Engineer: The target is the DNA polymerase beta domain protein region from Alicyclobacillaceae: MVYTADQVNQAVQEYLEKTLPSAPDIEEVWLFGSYANGTPHENSDIDLAVVSPRFAEDYPAAVSALAKAVWDIEAPIQIHGFTREDFETEILGAEIRRTGKCVYKRH

The starting minibinder is: MPLPFEKYFPAEVEVDGKVLRVVRWGYDSAEFRVNGKRARLYLYRDGDKIHQFLGTKDDLFVVTLPYEDDLEELRRALTEKAKELFRRVR

Predicted starting complex, target first:
């Protein structure tokens, strides 16, 4: 199934609503990949980059914790963890900032 | 650093006579169906190491491998270790 822009936005908002109350350390979340580029196909994930300092401590555990809501959301969200430093310095982080869509930023 | 999953891992893997196929591709991970359960395998590079980990709704299994520049050798090592992770899903 290929999701519409409205379905993607609804799934992203559900993820944020379920995750942010217990994860105040999330600095930014960005939609990227095929759904951000307008090239999704039937098996595409909804790719979210999540920027948080917790990824420097124990990356697998941080992913597990911040993906908790994903298991209960119908849409195929996949999270990708970044520290602020990695998001600013890695090639993928630069591509996300150039071609992706910021869907949450902590004030 | 998340690693592009498709570069480092095959679309299907044989584990104990069963073929497990990628159900859904992410950038640094892919979903598999293992013993009827949804499971997602991730690749993350941390300096000279790779953390390969498998998450389900209830579980997290992790292996750590040395990063190697030889892509074929790395793909083979990741595939072999992933079989160990898949076997742990009950």
């Amino acid at each position: 199934m290929v999701y519409t822009a409205d379905q993607v936005n609804q799934a992203v908002q559900e993820y944020l609503e379920k995750t942010l109350p217990s994860a105040p350390d999330i600095e930014e979340v960005w939609l990227f990949g095929s759904y951000a580029n307008g090239t999704p196909h039937e098996n595409s994930d909804i790719d979210l980059a999540v920027v948080s300092p917790r990824f420097a401590e124990d990356y697998p555990a941080a992913v597990s914790a911040l993906a908790k809501a994903v298991w209960d959301i119908e849409a195929p969200i996949q999270i990708h963890g970044f520290t602020r430093e990695d998001f600013e310095t890695e090639i993928l982080g630069a591509e996300i900032r150039r071609t992706g869509k910021c869907v949450y930023k902590r004030h | 650093m998340p690693l592009p999953f498709e570069k480092y891992f095959p679309a299907e893997v044989e584990v104990d006579g069963k073929v497990l196929r990628v159900v859904r591709w992410g950038y640094d991970s892919a979903e598999f169906r293992v013993n009827g359960k949804r499971a997602r395998l991730y690749l993350y590079r941390d300096g000279d190491k790779i953390h390969q980990f498998l998450g389900t709704k209830d579980d997290l299994f992790v292996v750590t491998l040395p990063y190697e520049d030889d892509l074929e050798e790395l793909r083979r090592a990741l595939t072999e270790k992933a079989k160990e992770l898949f076997r742990r899903v009950r």

Analyst: All structures and changes in binding discussed here are computed, not measured.

Engineer: What happens with M1R, R38N and R40K together in the binder?

Analyst: Originally, M1 rests against the target's E90, R38 lies on target W71 and hydrogen-bonds to its backbone, and R40 forms a salt bridge with target D45 while touching Q78. The modelled interface deteriorates, so the starting design remains the running best. R1 and N38 only graze their partners, and K40 hydrogen-bonds to Q78 without the salt bridge. The shorter replacements for the arginines may lack reach, though the mutations aren't separated here.

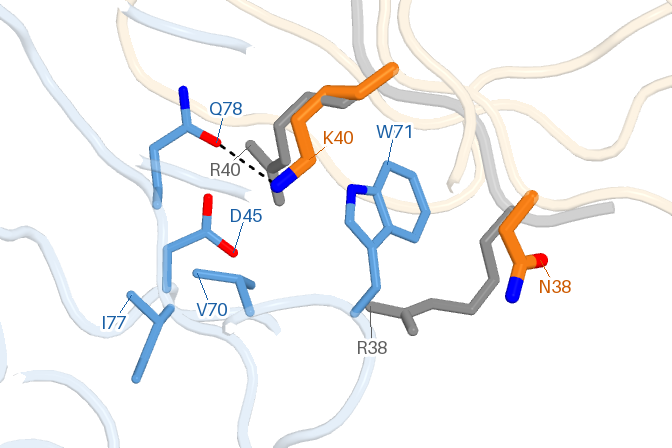
R40K and R38N near target D45, W71 and Q78, with old side chains in gray, new ones in orange and target residues in blue. In every panel, a dashed line is a polar contact in that particular model; the discussion ignores those that don't recur across predictions.

Engineer: What about L60M, on the binder's seventh strand?

Analyst: L60 sits against the target's helical P60. Methionine is predicted to weaken binding and is dropped. It touches target S64 instead, while binder M1 and G26 lose their contacts with target E90 and D45. Branched leucine may fit the proline better than a flexible chain does.

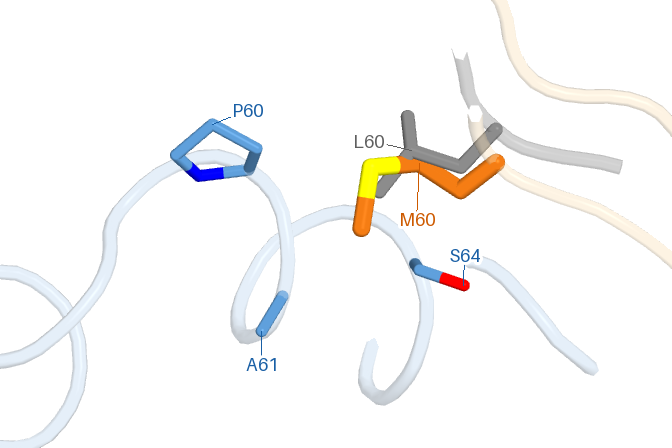
L60M beside target P60, A61 and S64.

Engineer: And M1R by itself?

Analyst: This replaces the loop methionine lying against target E90. Predicted binding is essentially unchanged, and M1 stays. The arginine adds a salt bridge to E90, perhaps worth little at an exposed chain end. This suggests that the earlier triple design suffered mainly at positions 38 or 40.

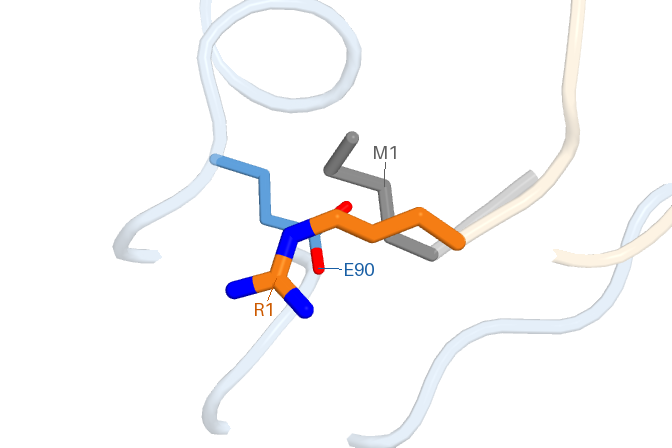
M1R beside target E90.

Engineer: How does Y44W fare?

Analyst: The binder's Y44, on strand five, leans on target Y59. The calculation disfavors tryptophan, so tyrosine remains. W44 still meets Y59, but binder M1 loses touch with target E90. The larger ring may sit awkwardly, although the contacts give no clear explanation.

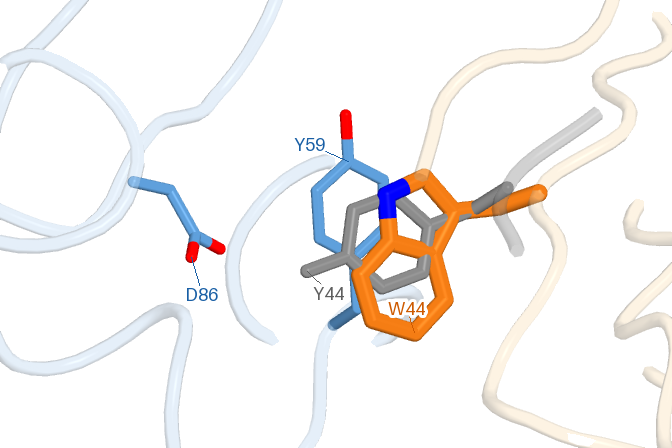
Y44W near target Y59 and D86.

Engineer: What does E31L do?

Analyst: E31, on the binder's fourth strand, has no consistent partner on the target. With leucine the modelled interface improves, and this becomes the running best. L31 settles against target W71, and binder K57 gains a backbone hydrogen bond with target K68, although M1 leaves E90. A hydrophobic side chain probably covers the tryptophan ring better than a carboxylate can.

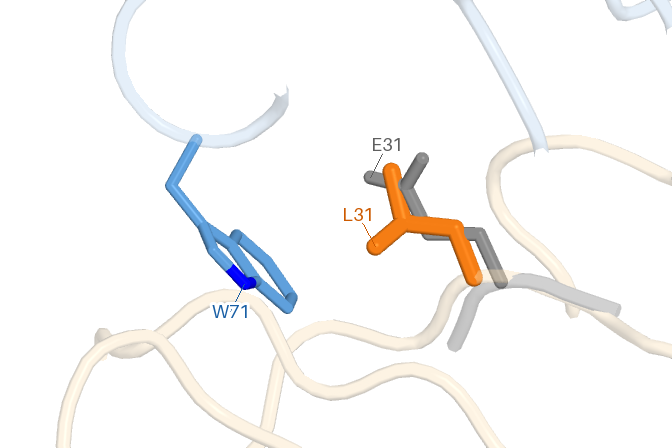
E31L beside target W71.

Engineer: Suppose we add G26Y, D28L and R38E?

Analyst: In the running best, loop residue G26 brushes target D45 and D47, D28 hydrogen-bonds to target Q78 and H80, and R38 holds target W71. This design is predicted to bind far more weakly and is discarded. No reliable bound arrangement emerges, so its contacts are unknown. Crowding the loop, removing polar partners and reversing a charge are all plausible causes.

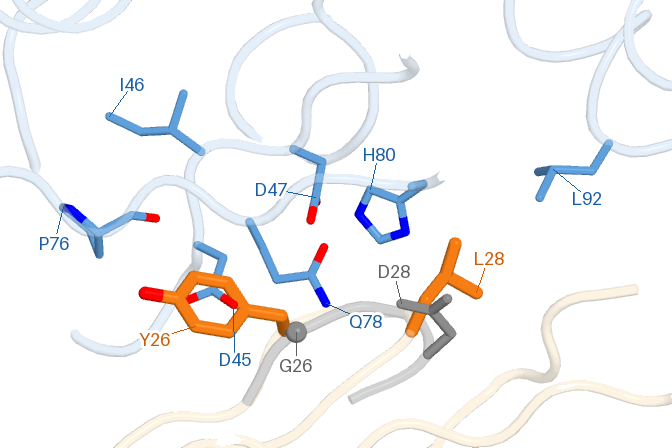
D28L and G26Y laid onto the earlier design's pose, near target D45, D47, Q78 and H80.

Engineer: What about F53W, on strand six?

Analyst: The binder's F53 nestles against Y59, P60 and V63 of a target helix. Tryptophan is predicted to be severely damaging, and F53 stays. W53 touches the same residues, so the contacts don't explain the loss; the space may simply suit a smaller ring.

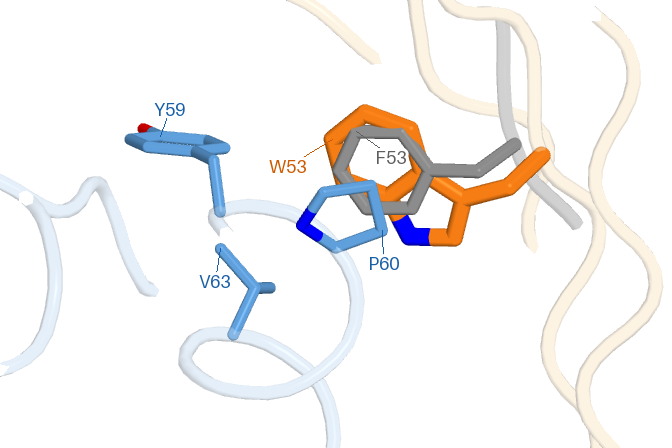
F53W against target Y59, P60 and V63.

Engineer: Does the charge reversal D46K matter?

Analyst: D46, on binder strand five, makes no lasting target contact. Lysine is predicted to be tolerated, without gain, leaving the running best as it is. K46 only skims target A56, probably too lightly to matter.

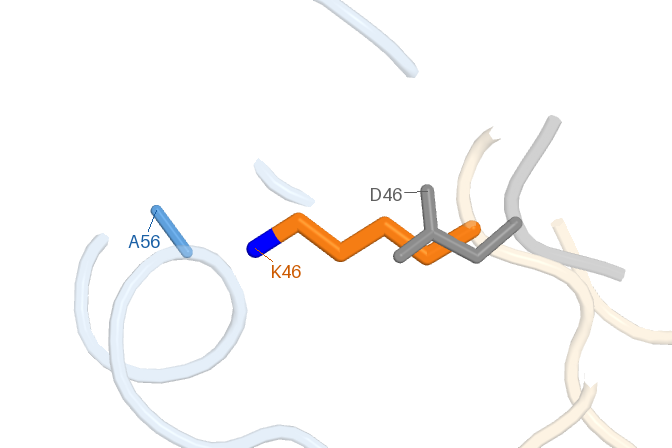
D46K near target A56.

Engineer: And D46K combined with Y42H and H51Q?

Analyst: Besides the unpartnered D46, this changes binder Y42, which rests on target V63, and H51, which grazes target P60. The calculation favors the combination, and all three mutations enter the running best. Q51 now lies against P60, H42 has only faint contact with V63, and K46 skims A56. Since D46K alone was neutral, the gain probably involves position 42 or 51, but neither can be credited individually.

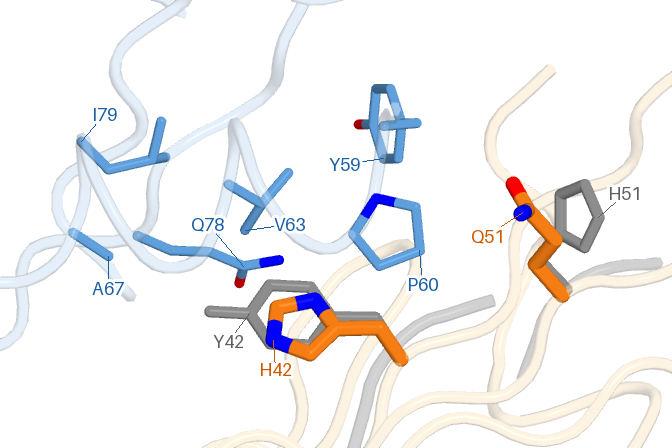
Y42H and H51Q near target Y59, P60 and V63.

Engineer: What happens with S29P?

Analyst: S29, on binder strand four, hydrogen-bonds to Q78 on a target strand. The modelled interface deteriorates sharply, so serine is kept. Proline touches Q78 without that bond, and binder R40 loses its salt bridge to target D45. New contacts from binder Y27 to target H80 and from R40 to target W71 don't compensate. Proline lacks both a hydroxyl and a backbone NH, and may also distort the strand.

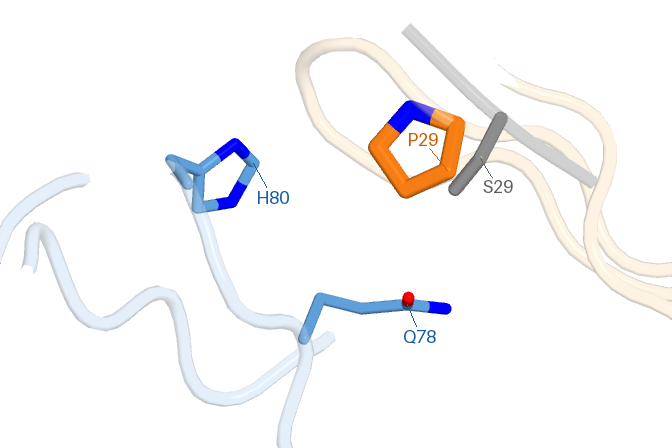
S29P beside target Q78 and H80.

Engineer: How about K46R?

Analyst: The binder's K46 makes only glancing contact with target A56. Arginine leaves predicted binding about level, and lysine stays. R46 hydrogen-bonds to the A56 backbone, but binder R24 loses its salt bridge with target D45, so the effects may cancel.

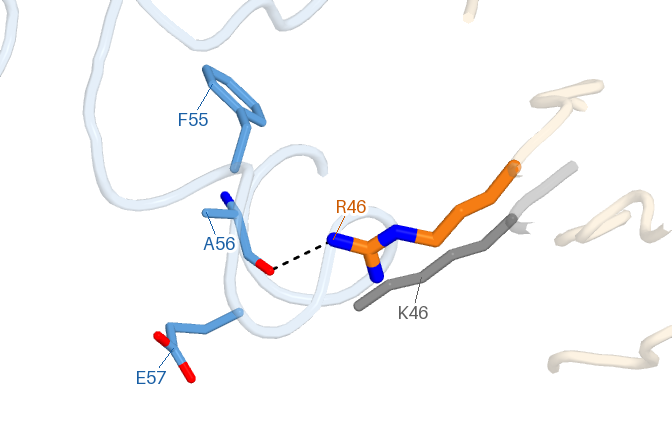
K46R near target F55, A56 and E57.

Engineer: What of G26S, T56H and L60T together?

Analyst: Binder G26 and T56 lightly brush target D45 and W71, respectively, while L60 covers target P60, A61 and S64. The calculation strongly disfavors this design, and it is set aside. S26 touches target Q78 and hydrogen-bonds to H80, H56 still only brushes W71, and T60 hydrogen-bonds to S64. Binder R24 also loses its bond to the backbone of target N43. Losing leucine's hydrophobic cover could be costly, as L60M hinted, but the loop mutations may contribute.

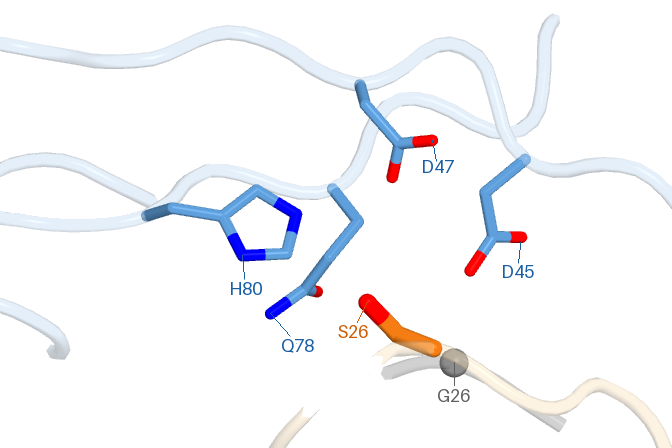
G26S near target D45, D47, Q78 and H80.

Engineer: What does F53W do now that nearby positions 42 and 51 have changed?

Analyst: Binder F53 still sits against target Y59, P60 and V63. Tryptophan is again predicted to weaken binding, plainly though less drastically, and is not adopted. It keeps those partners, and binder R24 gains a hydrogen bond to the backbone of target S44. The contacts again offer no explanation, but both backgrounds point to a preference for phenylalanine's shape.

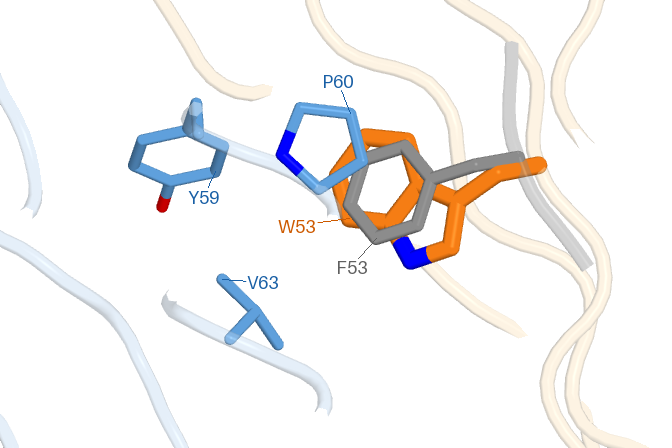
F53W with target Y59, P60 and V63, in the updated binder.

Engineer: And R38T, R40K and V62F?

Analyst: Binder R38 lies on target W71 and bonds to its backbone, R40 pairs with target D45 and hydrogen-bonds to Q78, and V62 touches target P60. Predicted binding becomes much weaker, so none is carried forward. T38 touches W71 without the hydrogen bond, K40 keeps its Q78 bond but not the salt bridge, and F62 finds no stable partner. Binder L60 also leaves target S64. Every design replacing R38 has lost ground, suggesting that it matters, though other mutations always came with it.

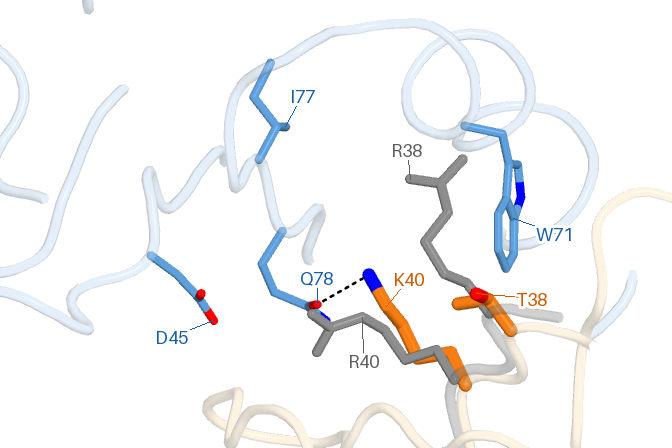
R40K and R38T near target D45, W71 and Q78.

Engineer: What about P2K, in the binder's N-terminal loop?

Analyst: In the running best, P2 just grazes target Y59. The lysine design is predicted to bind more tightly and becomes the running best. K2 lies along target H80 and F82 and hydrogen-bonds to the backbone of G81. Its long hydrocarbon stem and terminal amine probably suit this strand, which offers both rings and backbone oxygens.

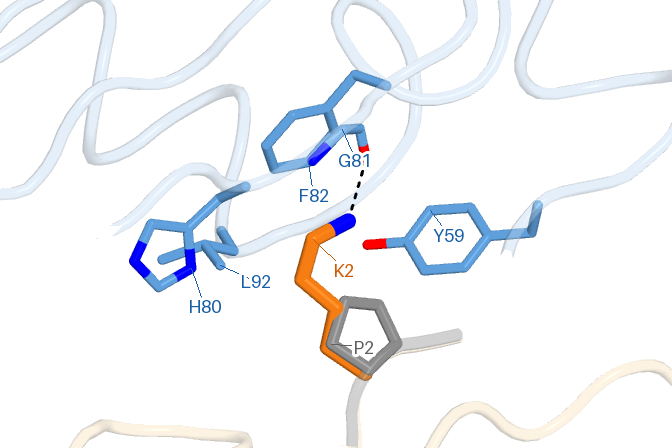
P2K near target Y59, H80, G81 and F82.

Engineer: How does G55Y turn out?

Analyst: G55, on binder strand six, has only marginal contact with target W71. The calculation is indifferent to tyrosine, so glycine remains. Y55 spreads over target V63, S64, A67 and W71, and binder L60 gains contact with target A61. Why the extra coverage brings no benefit is unclear.

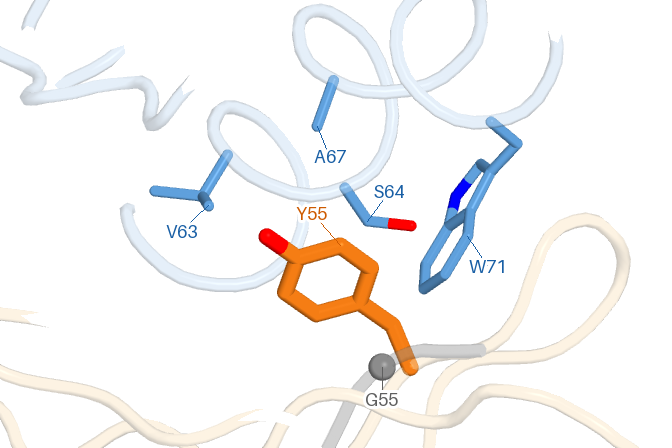
Y55 from G55Y, beside target V63, S64, A67 and W71.

Engineer: What if Y44F removes the hydroxyl?

Analyst: The binder's Y44 still leans on target Y59. Phenylalanine is predicted to be tolerated, with no advantage, and tyrosine is retained. F44 keeps the same contact. Taken with Y44W, this suggests that ring size matters more than the hydroxyl.

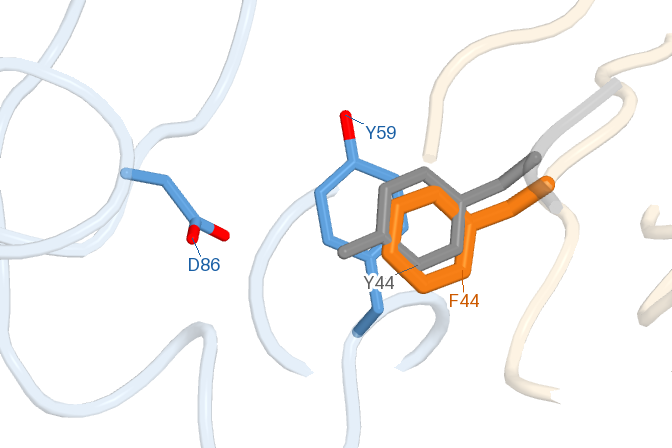
Y44F near target Y59 and D86.

Engineer: And D28P?

Analyst: Binder loop residue D28 now only brushes target Y59, Q78 and H80. Proline is predicted to be damaging and is left out. P28 remains loosely near Q78 and H80, while binder Y27 gains backbone hydrogen bonds with both. Those contacts don't account for the loss; proline may constrain the loop unfavorably.

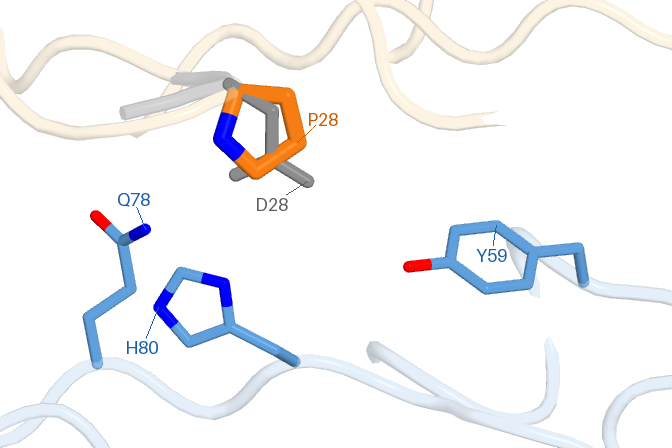
D28P near target Y59, Q78 and H80.

Engineer: Which design is best overall?

Analyst: The one carrying P2K, E31L, Y42H, D46K and H51Q. It is predicted to bind far more tightly than the start, with a confidently modelled interface. Its sequence is: MKLPFEKYFPAEVEVDGKVLRVVRWGYDSALFRVNGKRARLHLYRKGDKIQQFLGTKDDLFVVTLPYEDDLEELRRALTEKAKELFRRVR

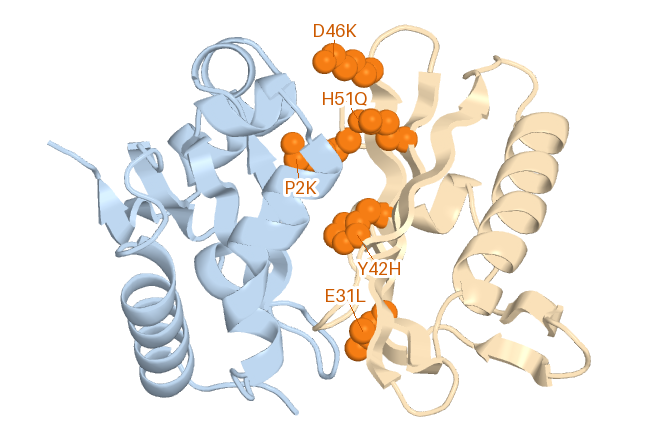
The final complex, with the target in pale blue, the binder in pale orange and side chains that differ from the start as orange spheres.

Engineer: So what does this target want from a binder?

Analyst: The predictions favor well-fitted, mostly nonpolar cover for the target's Y59, P60 and V63: phenylalanine at binder position 53, tyrosine or phenylalanine at 44, and leucine at 60, with V62 and Q51 alongside. At target W71 they favor leucine at binder position 31, joining R38 and K57, which also pairs with target D72.

On the polar side, the favored design has binder R24 and R40 forming salt bridges with target D45, S29 hydrogen-bonding to target Q78, and K2 reaching target H80, G81 and F82. The case for R38 and R40 rests on combined mutations, and R24 and K57 were never varied.

The calculations argue against tryptophan at binder positions 44 and 53, proline at 28 and 29, and methionine at 60. Extra contacts at 1, 46 and 55 bring no predicted gain on their own, so fit appears to matter more than simply touching more of the target.